Covering a hydrophobic side chain is usually favorable, while pulling water off a polar one has a price. This site on the Sphingomonas TonB C-terminal domain-containing protein posed both problems at once, with greasy residues lying among glutamines, arginines and glutamates on a largely helical surface. All structures and outcomes here were computed, so the verdicts reflect predicted interface scores and no measured affinity.

The target sequence: MMIAALLLVGQALPMTPPSDWEPLPHLRLPPSATVPPQFAEFVRNEVREARCTLPKENVALELAVLVGANGRVRRIVPRAIGCPTVEQFAAGIVLRAARDAVRPPAVDTWYQTSVALPRP

The starting nanobody: QWQLVESGGGLVQAGGSLRLSCTASGFTVSQYATGWYRQTAGNEREWVAFISLLGTTKYADSVKGRFTISRDNAKNTVYLQMNSLKPEDTAVYYCAALDFEEDFKWHWGQGTPVTVSS

Backbone model:
């Protein structure tokens, strides 16, 4: 009983993120310098080609990140915003940024983070 | 090393069906985003379908209602069922996955050609 309750901290079980990401600890990422320079043009192209519709303001793409107790990223789940190519690219940005920046948690733990999207 | 191998392409008449397969090795498909893209000569690759880590699917407007992406985790394989094929579906179809453990590197298969005759 008690062990099952502790195993749910950070939502390590199941392998899907919790439905509410607001209480998840924030995964600190390096400054925007880690975002590849081609990302902004990639996003604009997806919008131009109508594969993606974004709001006009500064939009952050939310991601949930499962970090194992060994400090390795086990899963990254981007918020589904209707832009699958951008979501996939953003997940890759987070992975690169996270692999040297996260202290190993005591148990497998879900974190939240975001990637800024350029204006269309 | 990550590898993706597509199969199932071929020649089919308009209105026909094909099922493409993408078998992965070196990684587990259920832990990474995977998708299908297609390319005609002289053009950039066009996104077709996507299956998320959670199994959520998305489709390009041009294929919605005709194509279905799915995944068989036991076989480490992603499928694209293509129904009601049209001549404009003629392309080389590529399976793709993002290797987020290295360099934001897209891994692509070698492609499987699909020709839809009128």
């Amino acid at each position: 009983m008690m062990i099952a309750a502790l195993l749910l901290v950070g939502q390590a079980l199941p392998m899907t993120p919790p439905s509410d990401w607001e209480p998840l600890p924030h995964l600190r990422l390096p400054p925007s310098a880690t975002v590849p320079p081609q990302f902004a043009e990639f996003v604009r192209n997806e919008v131009r080609e109508a594969r993606c519709t974004l709001p006009k303001e500064n939009v952050a793409l939310e991601l949930a990140v499962l970090v194992g107790a060994n400090g390795r990223v086990r899963r990254i789940v981007p918020r589904a915003i209707g832009c699958p190519t951008v979501e996939q690219f953003a997940a890759g940005i987070v992975l690169r940024a996270a692999r040297d920046a996260v202290r190993p948690p005591a148990v497998d733990t879900w974190y939240q983070t975001s990637v800024a999207l350029p204006r269309p | 090393q990550w590898q993706l191998v597509e199969s199932g392409g071929g020649l089919v008449q308009a209105g026909g069906s094909l099922r493409l397969s993408c078998t992965a090795s070196g990684f587990t498909v259920s832990q990474y985003a995977t998708g299908w893209y297609r390319q005609t000569a002289g053009n950039e690759r066009e996104w077709v379908a996507f299956i998320s880590l959670l199994g959520t699917t998305k489709y390009a407007d041009s294929v919605k209602g005709r194509f279905t992406i799915s995944r068989d985790n036991a076989k480490n394989t992603v499928y694209l069922q293509m129904n009601s094929l049209k001549p404009e579906d003629t392309a080389v179809y590529y399976c793709a996955a993002l290797d987020f453990e290295e360099d934001f590197k897209w891994h692509w298969g070698q492609g499987t050609p699909v020709t839809v005759s009128s």

Numbering runs sequentially along each chain, without an antibody scheme. Each round modified the best design so far, the incumbent, and was compared with it.

Round 1 made L54F and K58N in CDR2, and predicted affinity rose. The starting nanobody had no reliable placement on the target. Now F54 lay against target V73, R74, R75 and I76, a mostly strand segment, while N58 only grazed target Q88. An aromatic ring can cover both aliphatic side chains and arginine stems, making F54 the likelier contributor, though the pair was not separated here. Both were carried forward.

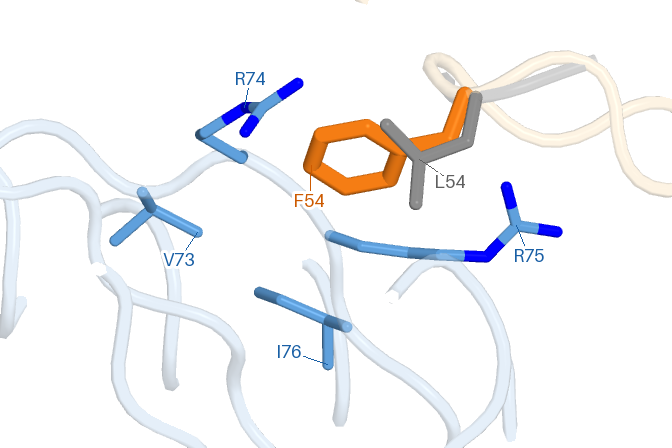
L54F, with the old binder laid onto the new pose, showing the old side chain in gray, the new in orange, and target V73, R74, R75 and I76 in blue. These views use one predicted model apiece and draw its polar contacts as dashes; the text goes by what most predictions agree on, which may be fewer bonds.

Round 2 combined A33Y in CDR1 with W106V in CDR3 and gave a poorer predicted binder. A33 had brushed target Q88, and W106 had rested on target F42; the variant could not be placed with confidence. Crowding by tyrosine or loss of aromatic packing could each explain that.

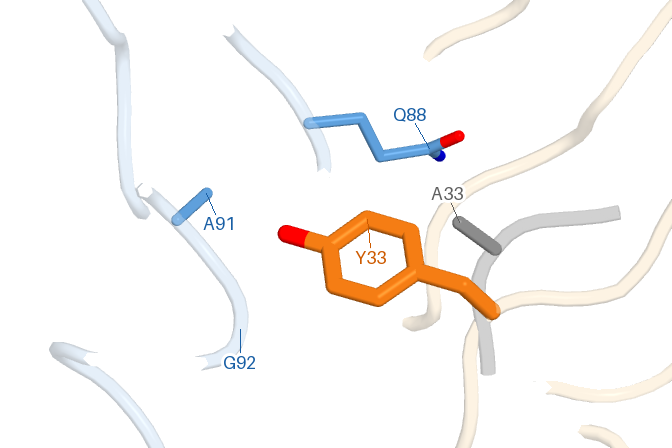
A33Y beside target Q88, A91 and G92.

In round 3, F100L in CDR3 lowered predicted affinity. F100 had covered target G92 and made a backbone hydrogen bond to target R96, and no dependable pose remained with leucine. Glycine leaves a flat patch on a helix, which a ring may cover better than a branched chain.

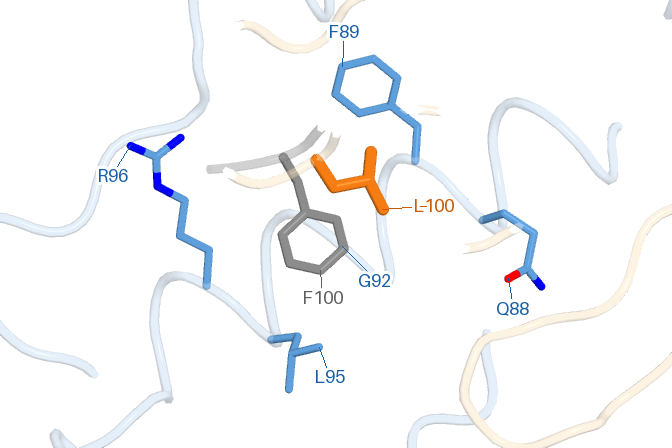
F100L with target F89, G92, L95 and R96.

Round 4 tried F104Q in CDR3, and the modelled interface deteriorated. F104 had nestled among target P36, Q38, F89 and R96. Glutamine left the binding mode uncertain, probably because a flexible amide replaces little of that broad nonpolar contact.

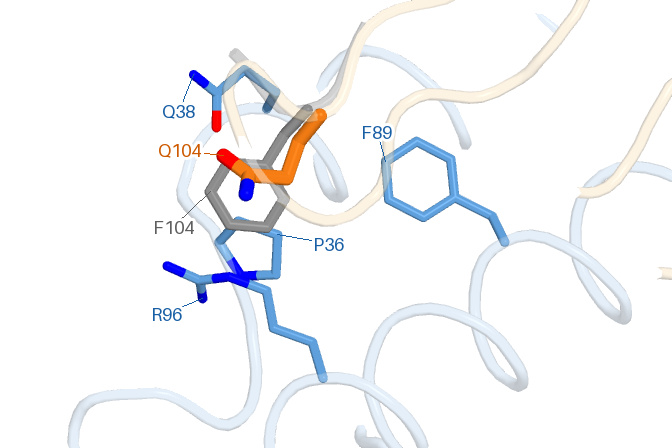
F104Q among target P36, Q38, F89 and R96.

Round 5 paired D103Y with F104N and was far inferior by the score. D103 had formed a backbone hydrogen bond to target Q38, next to the F104 contacts, and the variant had no trustworthy pose. Losing the ring plausibly hurt again, but the share due to tyrosine is unknown.

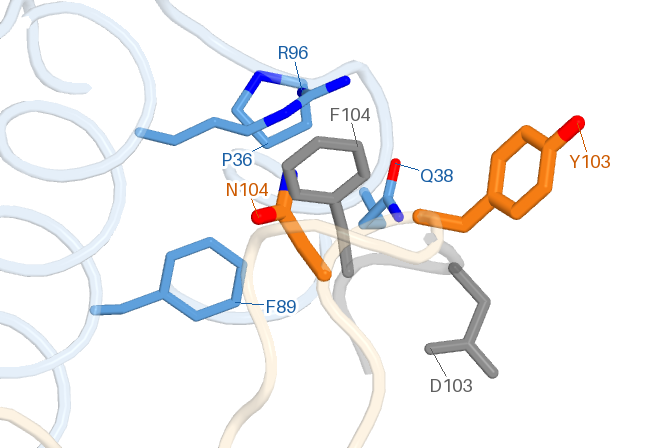
D103Y and F104N near target P36, Q38, F89 and R96.

With L98I and F104Q in round 6, predicted affinity fell steeply. L98, in CDR3, had leaned on target F89, and no convincing complex emerged after the change. The drop exceeded that for F104Q alone, suggesting that isoleucine, which branches closer to the backbone, added a cost of its own.

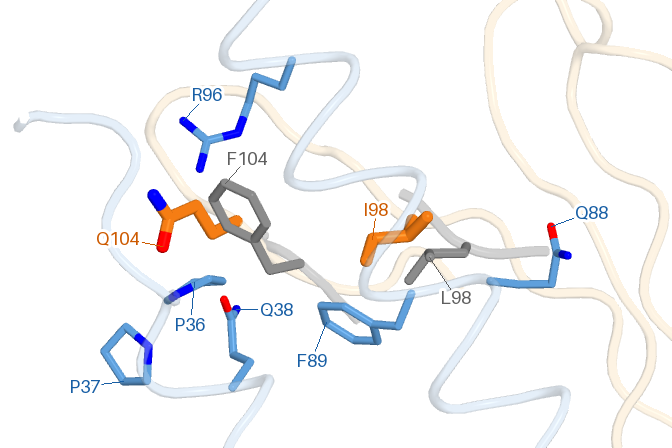
L98I and F104Q with target P36, Q38, Q88, F89 and R96.

Round 7, F104T, produced a poorer predicted binder. The packing around target P36 and F89 gave way to an unresolved pose. Threonine is presumably too short and polar to stand in for the ring.

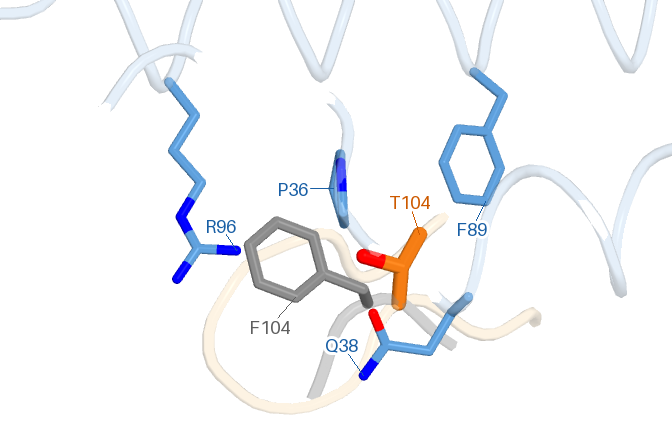
F104T facing target P36, Q38, F89 and R96.

Round 8 made T56S in CDR2, and predicted affinity was essentially unchanged. T56 had hydrogen-bonded to target R75, whereas serine held no lasting contact, so that bond seemed to be worth little. The incumbent from round 1 stayed.

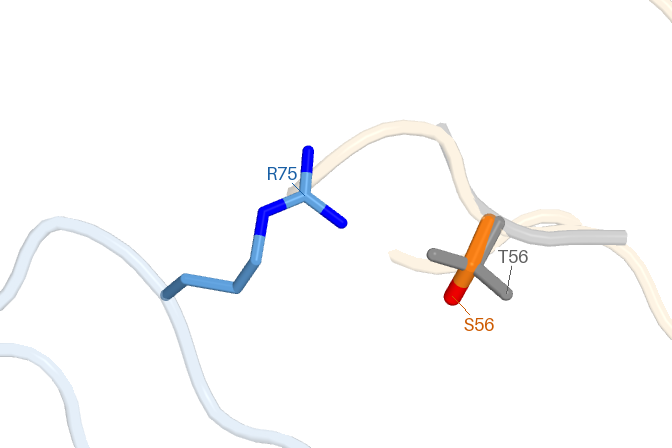
T56S next to target R75.

Round 9 brought A33Y together with F104V, and the modelled interface deteriorated. A33 had sat lightly against target Q88 and F104 against the patch around target F89, but this variant found no assured position. Valine may be too small despite being hydrophobic, although the accompanying tyrosine clouds that reading.

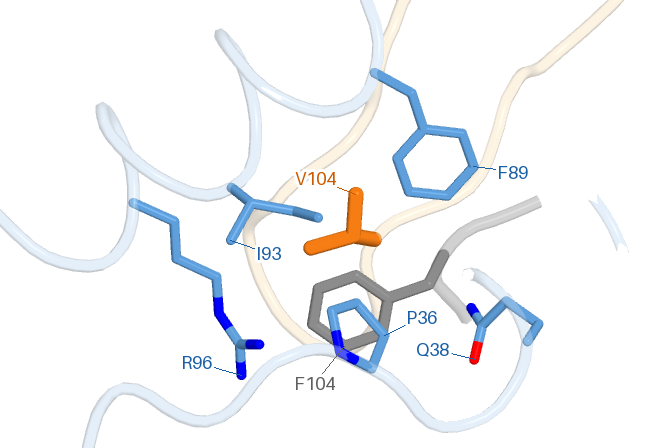
F104V with target P36, Q38, F89, I93 and R96.

Round 10 introduced A33P in CDR1 and S52K in CDR2, and predicted affinity rose sharply. Both positions went from skimming target Q88 to packing against it. Binder L53 gained a backbone hydrogen bond to that glutamine and contact with target A91, and F54 reached target L95, while T56 lost its bond to target R75. The proline ring and the long lysine stem may have filled space around the glutamine and seated CDR2 against the helix. This became the incumbent.

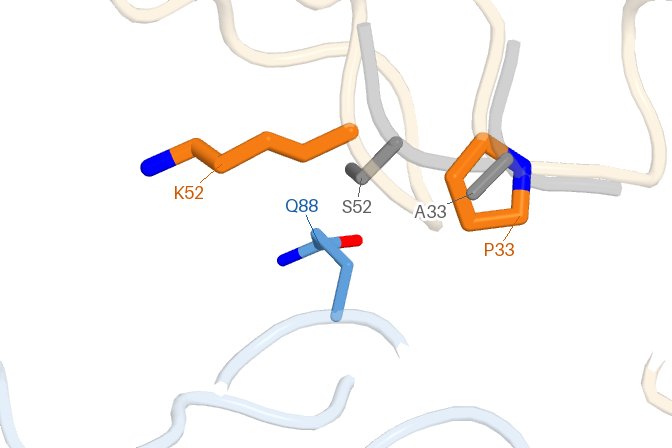
A33P and S52K around target Q88.

In round 11, T56G improved the modelled interface and was kept. Threonine had been only marginally in contact with target R75, and glycine made no persistent contact. Elsewhere, binder L98 picked up target Q88, and E101 lost a backbone hydrogen bond to target R96. Glycine's conformational freedom may have eased the loop, but the contacts alone do not settle it.

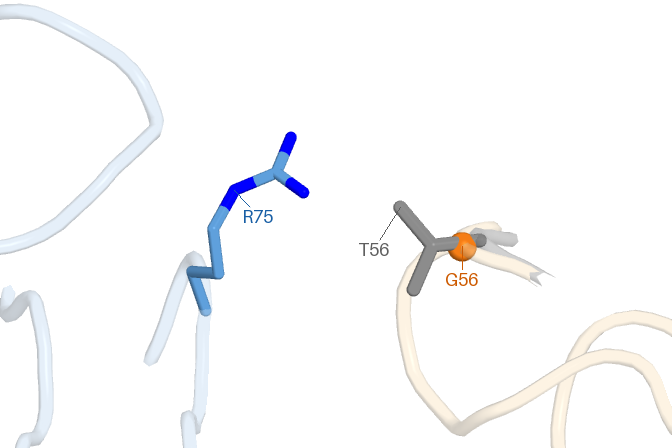
T56G near target R75.

Round 12, T57L in CDR2, was superior by the score and became the incumbent. Neither side chain engaged the target consistently, so the contacts leave this gain unexplained.

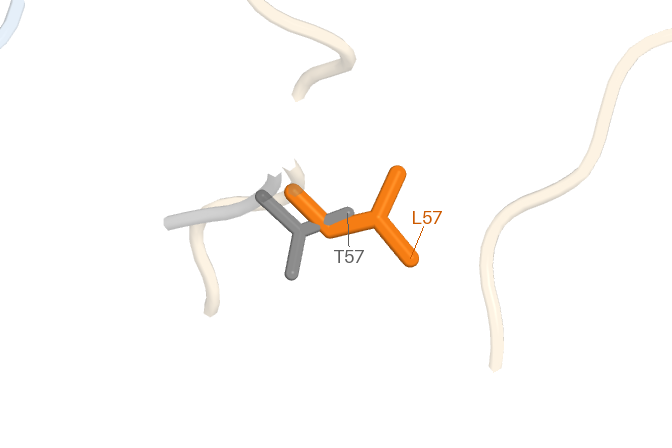
T57L, with no target residue close enough to be drawn.

Round 13 tested F54V, which gave a much poorer predicted binder. Valine retained target R74, R75 and I76 but lost target V73 and L95. The phenylalanine had apparently bridged the strand and the helix, a gap too wide for valine.

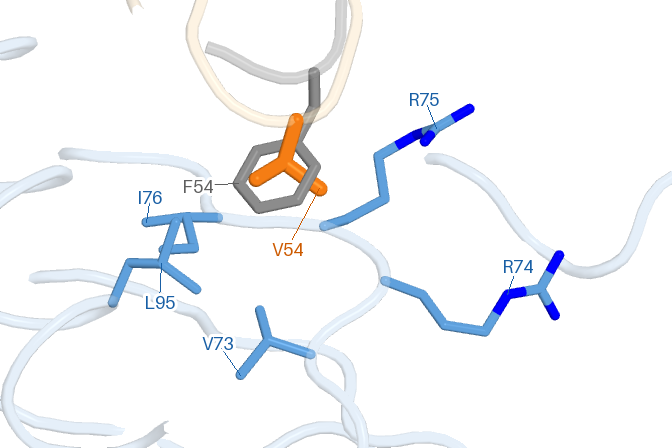
F54V with target V73, R74, R75, I76 and L95.

Round 14 applied P33A and F54L, and predicted affinity fell. Alanine still packed against target Q88, and leucine kept target V73 through I76 but missed target L95. That fits a need for reach at position 54, although the loss cannot be assigned to either substitution alone.

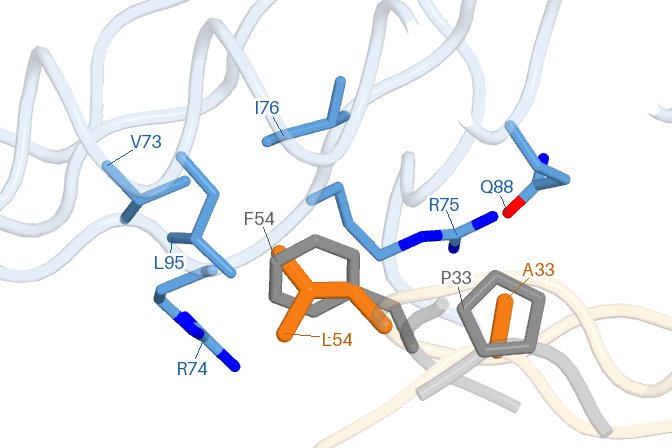
P33A and F54L with target V73, R74, R75, I76, Q88 and L95.

After F50L in CDR2 and E101Q in CDR3, round 15 came out about level by the score. Leucine kept target P84 and Q88 but let go of target T85. Glutamine exchanged the salt bridge with target R99 for a hydrogen bond and added a backbone hydrogen bond to target R96. Either both changes were mild or they offset each other, and the incumbent was retained.

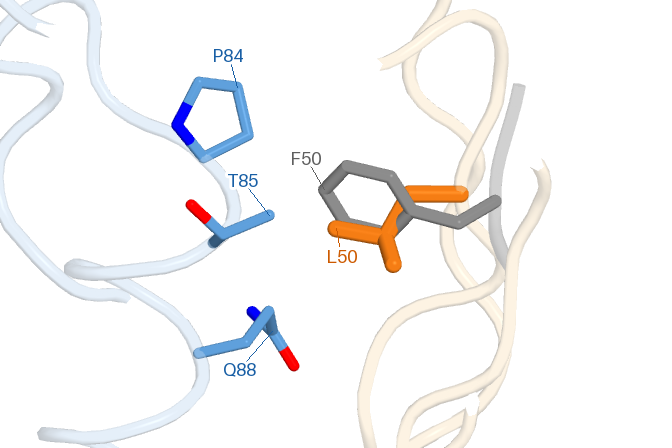
F50L beside target P84, T85 and Q88.

Round 16 repeated F100L on the current incumbent, and the modelled interface deteriorated. This time a pose survived: leucine stayed on target G92 and made a backbone hydrogen bond to target R96, but lacked the ring's contact with target L95. The bond evidently did not repay the lost packing.

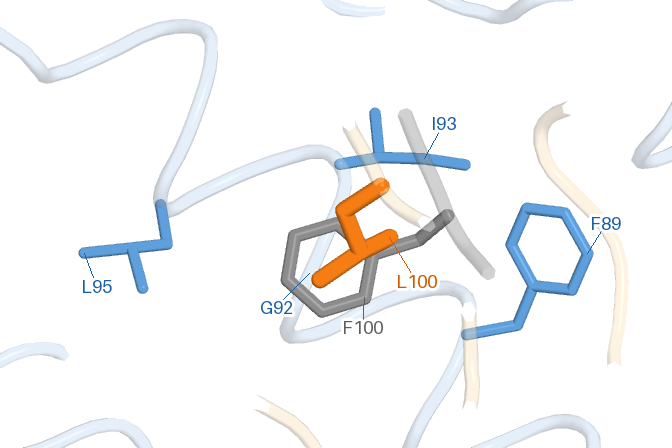
F100L against target F89, G92, I93 and L95.

Round 17 made F54A and was inferior by the score. Alanine held only target R75 and I76, giving up target V73, R74 and L95. Reduced coverage probably accounts for the decline, but does not explain why the larger valine had fared worse still.

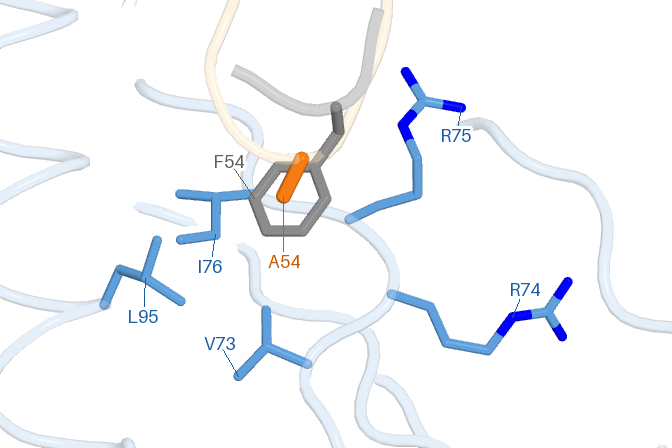
F54A with target V73, R74, R75, I76 and L95.

Round 18 placed Y32R and P33A in CDR1, and predicted affinity fell. Position 32 had no stable target contact with either residue. Alanine at 33 only just reached target Q88, and binder L53 lost target L95. Proline may help hold the neighboring loop in place, though an indirect effect of arginine could not be excluded.

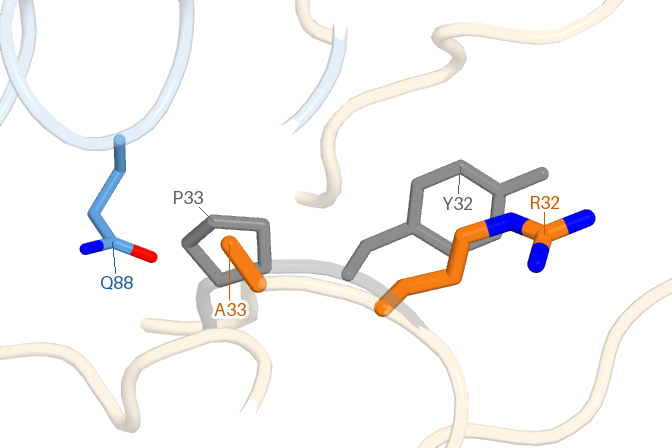
Y32R and P33A with target Q88.

The best design overall was the incumbent from round 12, carrying A33P, S52K, L54F, T56G, T57L and K58N. It was a far better predicted binder than the start and had a confidently modelled interface.

Its sequence: QWQLVESGGGLVQAGGSLRLSCTASGFTVSQYPTGWYRQTAGNEREWVAFIKLFGGLNYADSVKGRFTISRDNAKNTVYLQMNSLKPEDTAVYYCAALDFEEDFKWHWGQGTPVTVSS

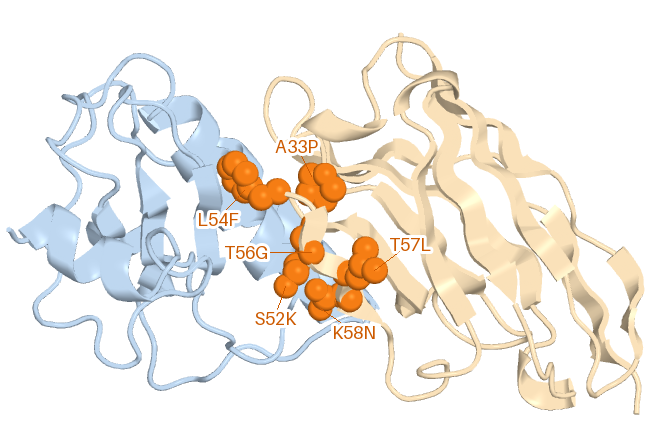
The whole final complex, with the target in pale blue, the binder in pale orange, and side chains that differ from the start as orange spheres.

For this target, the predictions favored aromatic rings at three binder positions: F54 spanning target V73 through I76 and L95, F100 over target G92 and L95, and F104 among target P36, Q38, F89 and R96. They also favored enclosing target Q88, with P33 and K52 as a pair and a backbone hydrogen bond from L53. Binder L98 and W106 added hydrophobic cover on target F42, though neither was varied alone. Glycine at 56 and leucine at 57 were preferred without steady contact of their own.

The polar side-chain links to target arginines looked more negotiable: the hydrogen bond from T56 was dispensable, and a design without the E101 salt bridge held level. The main thing to avoid, by these predictions, was trading any of the three rings for a smaller or more polar side chain, since every design that did so lost predicted affinity.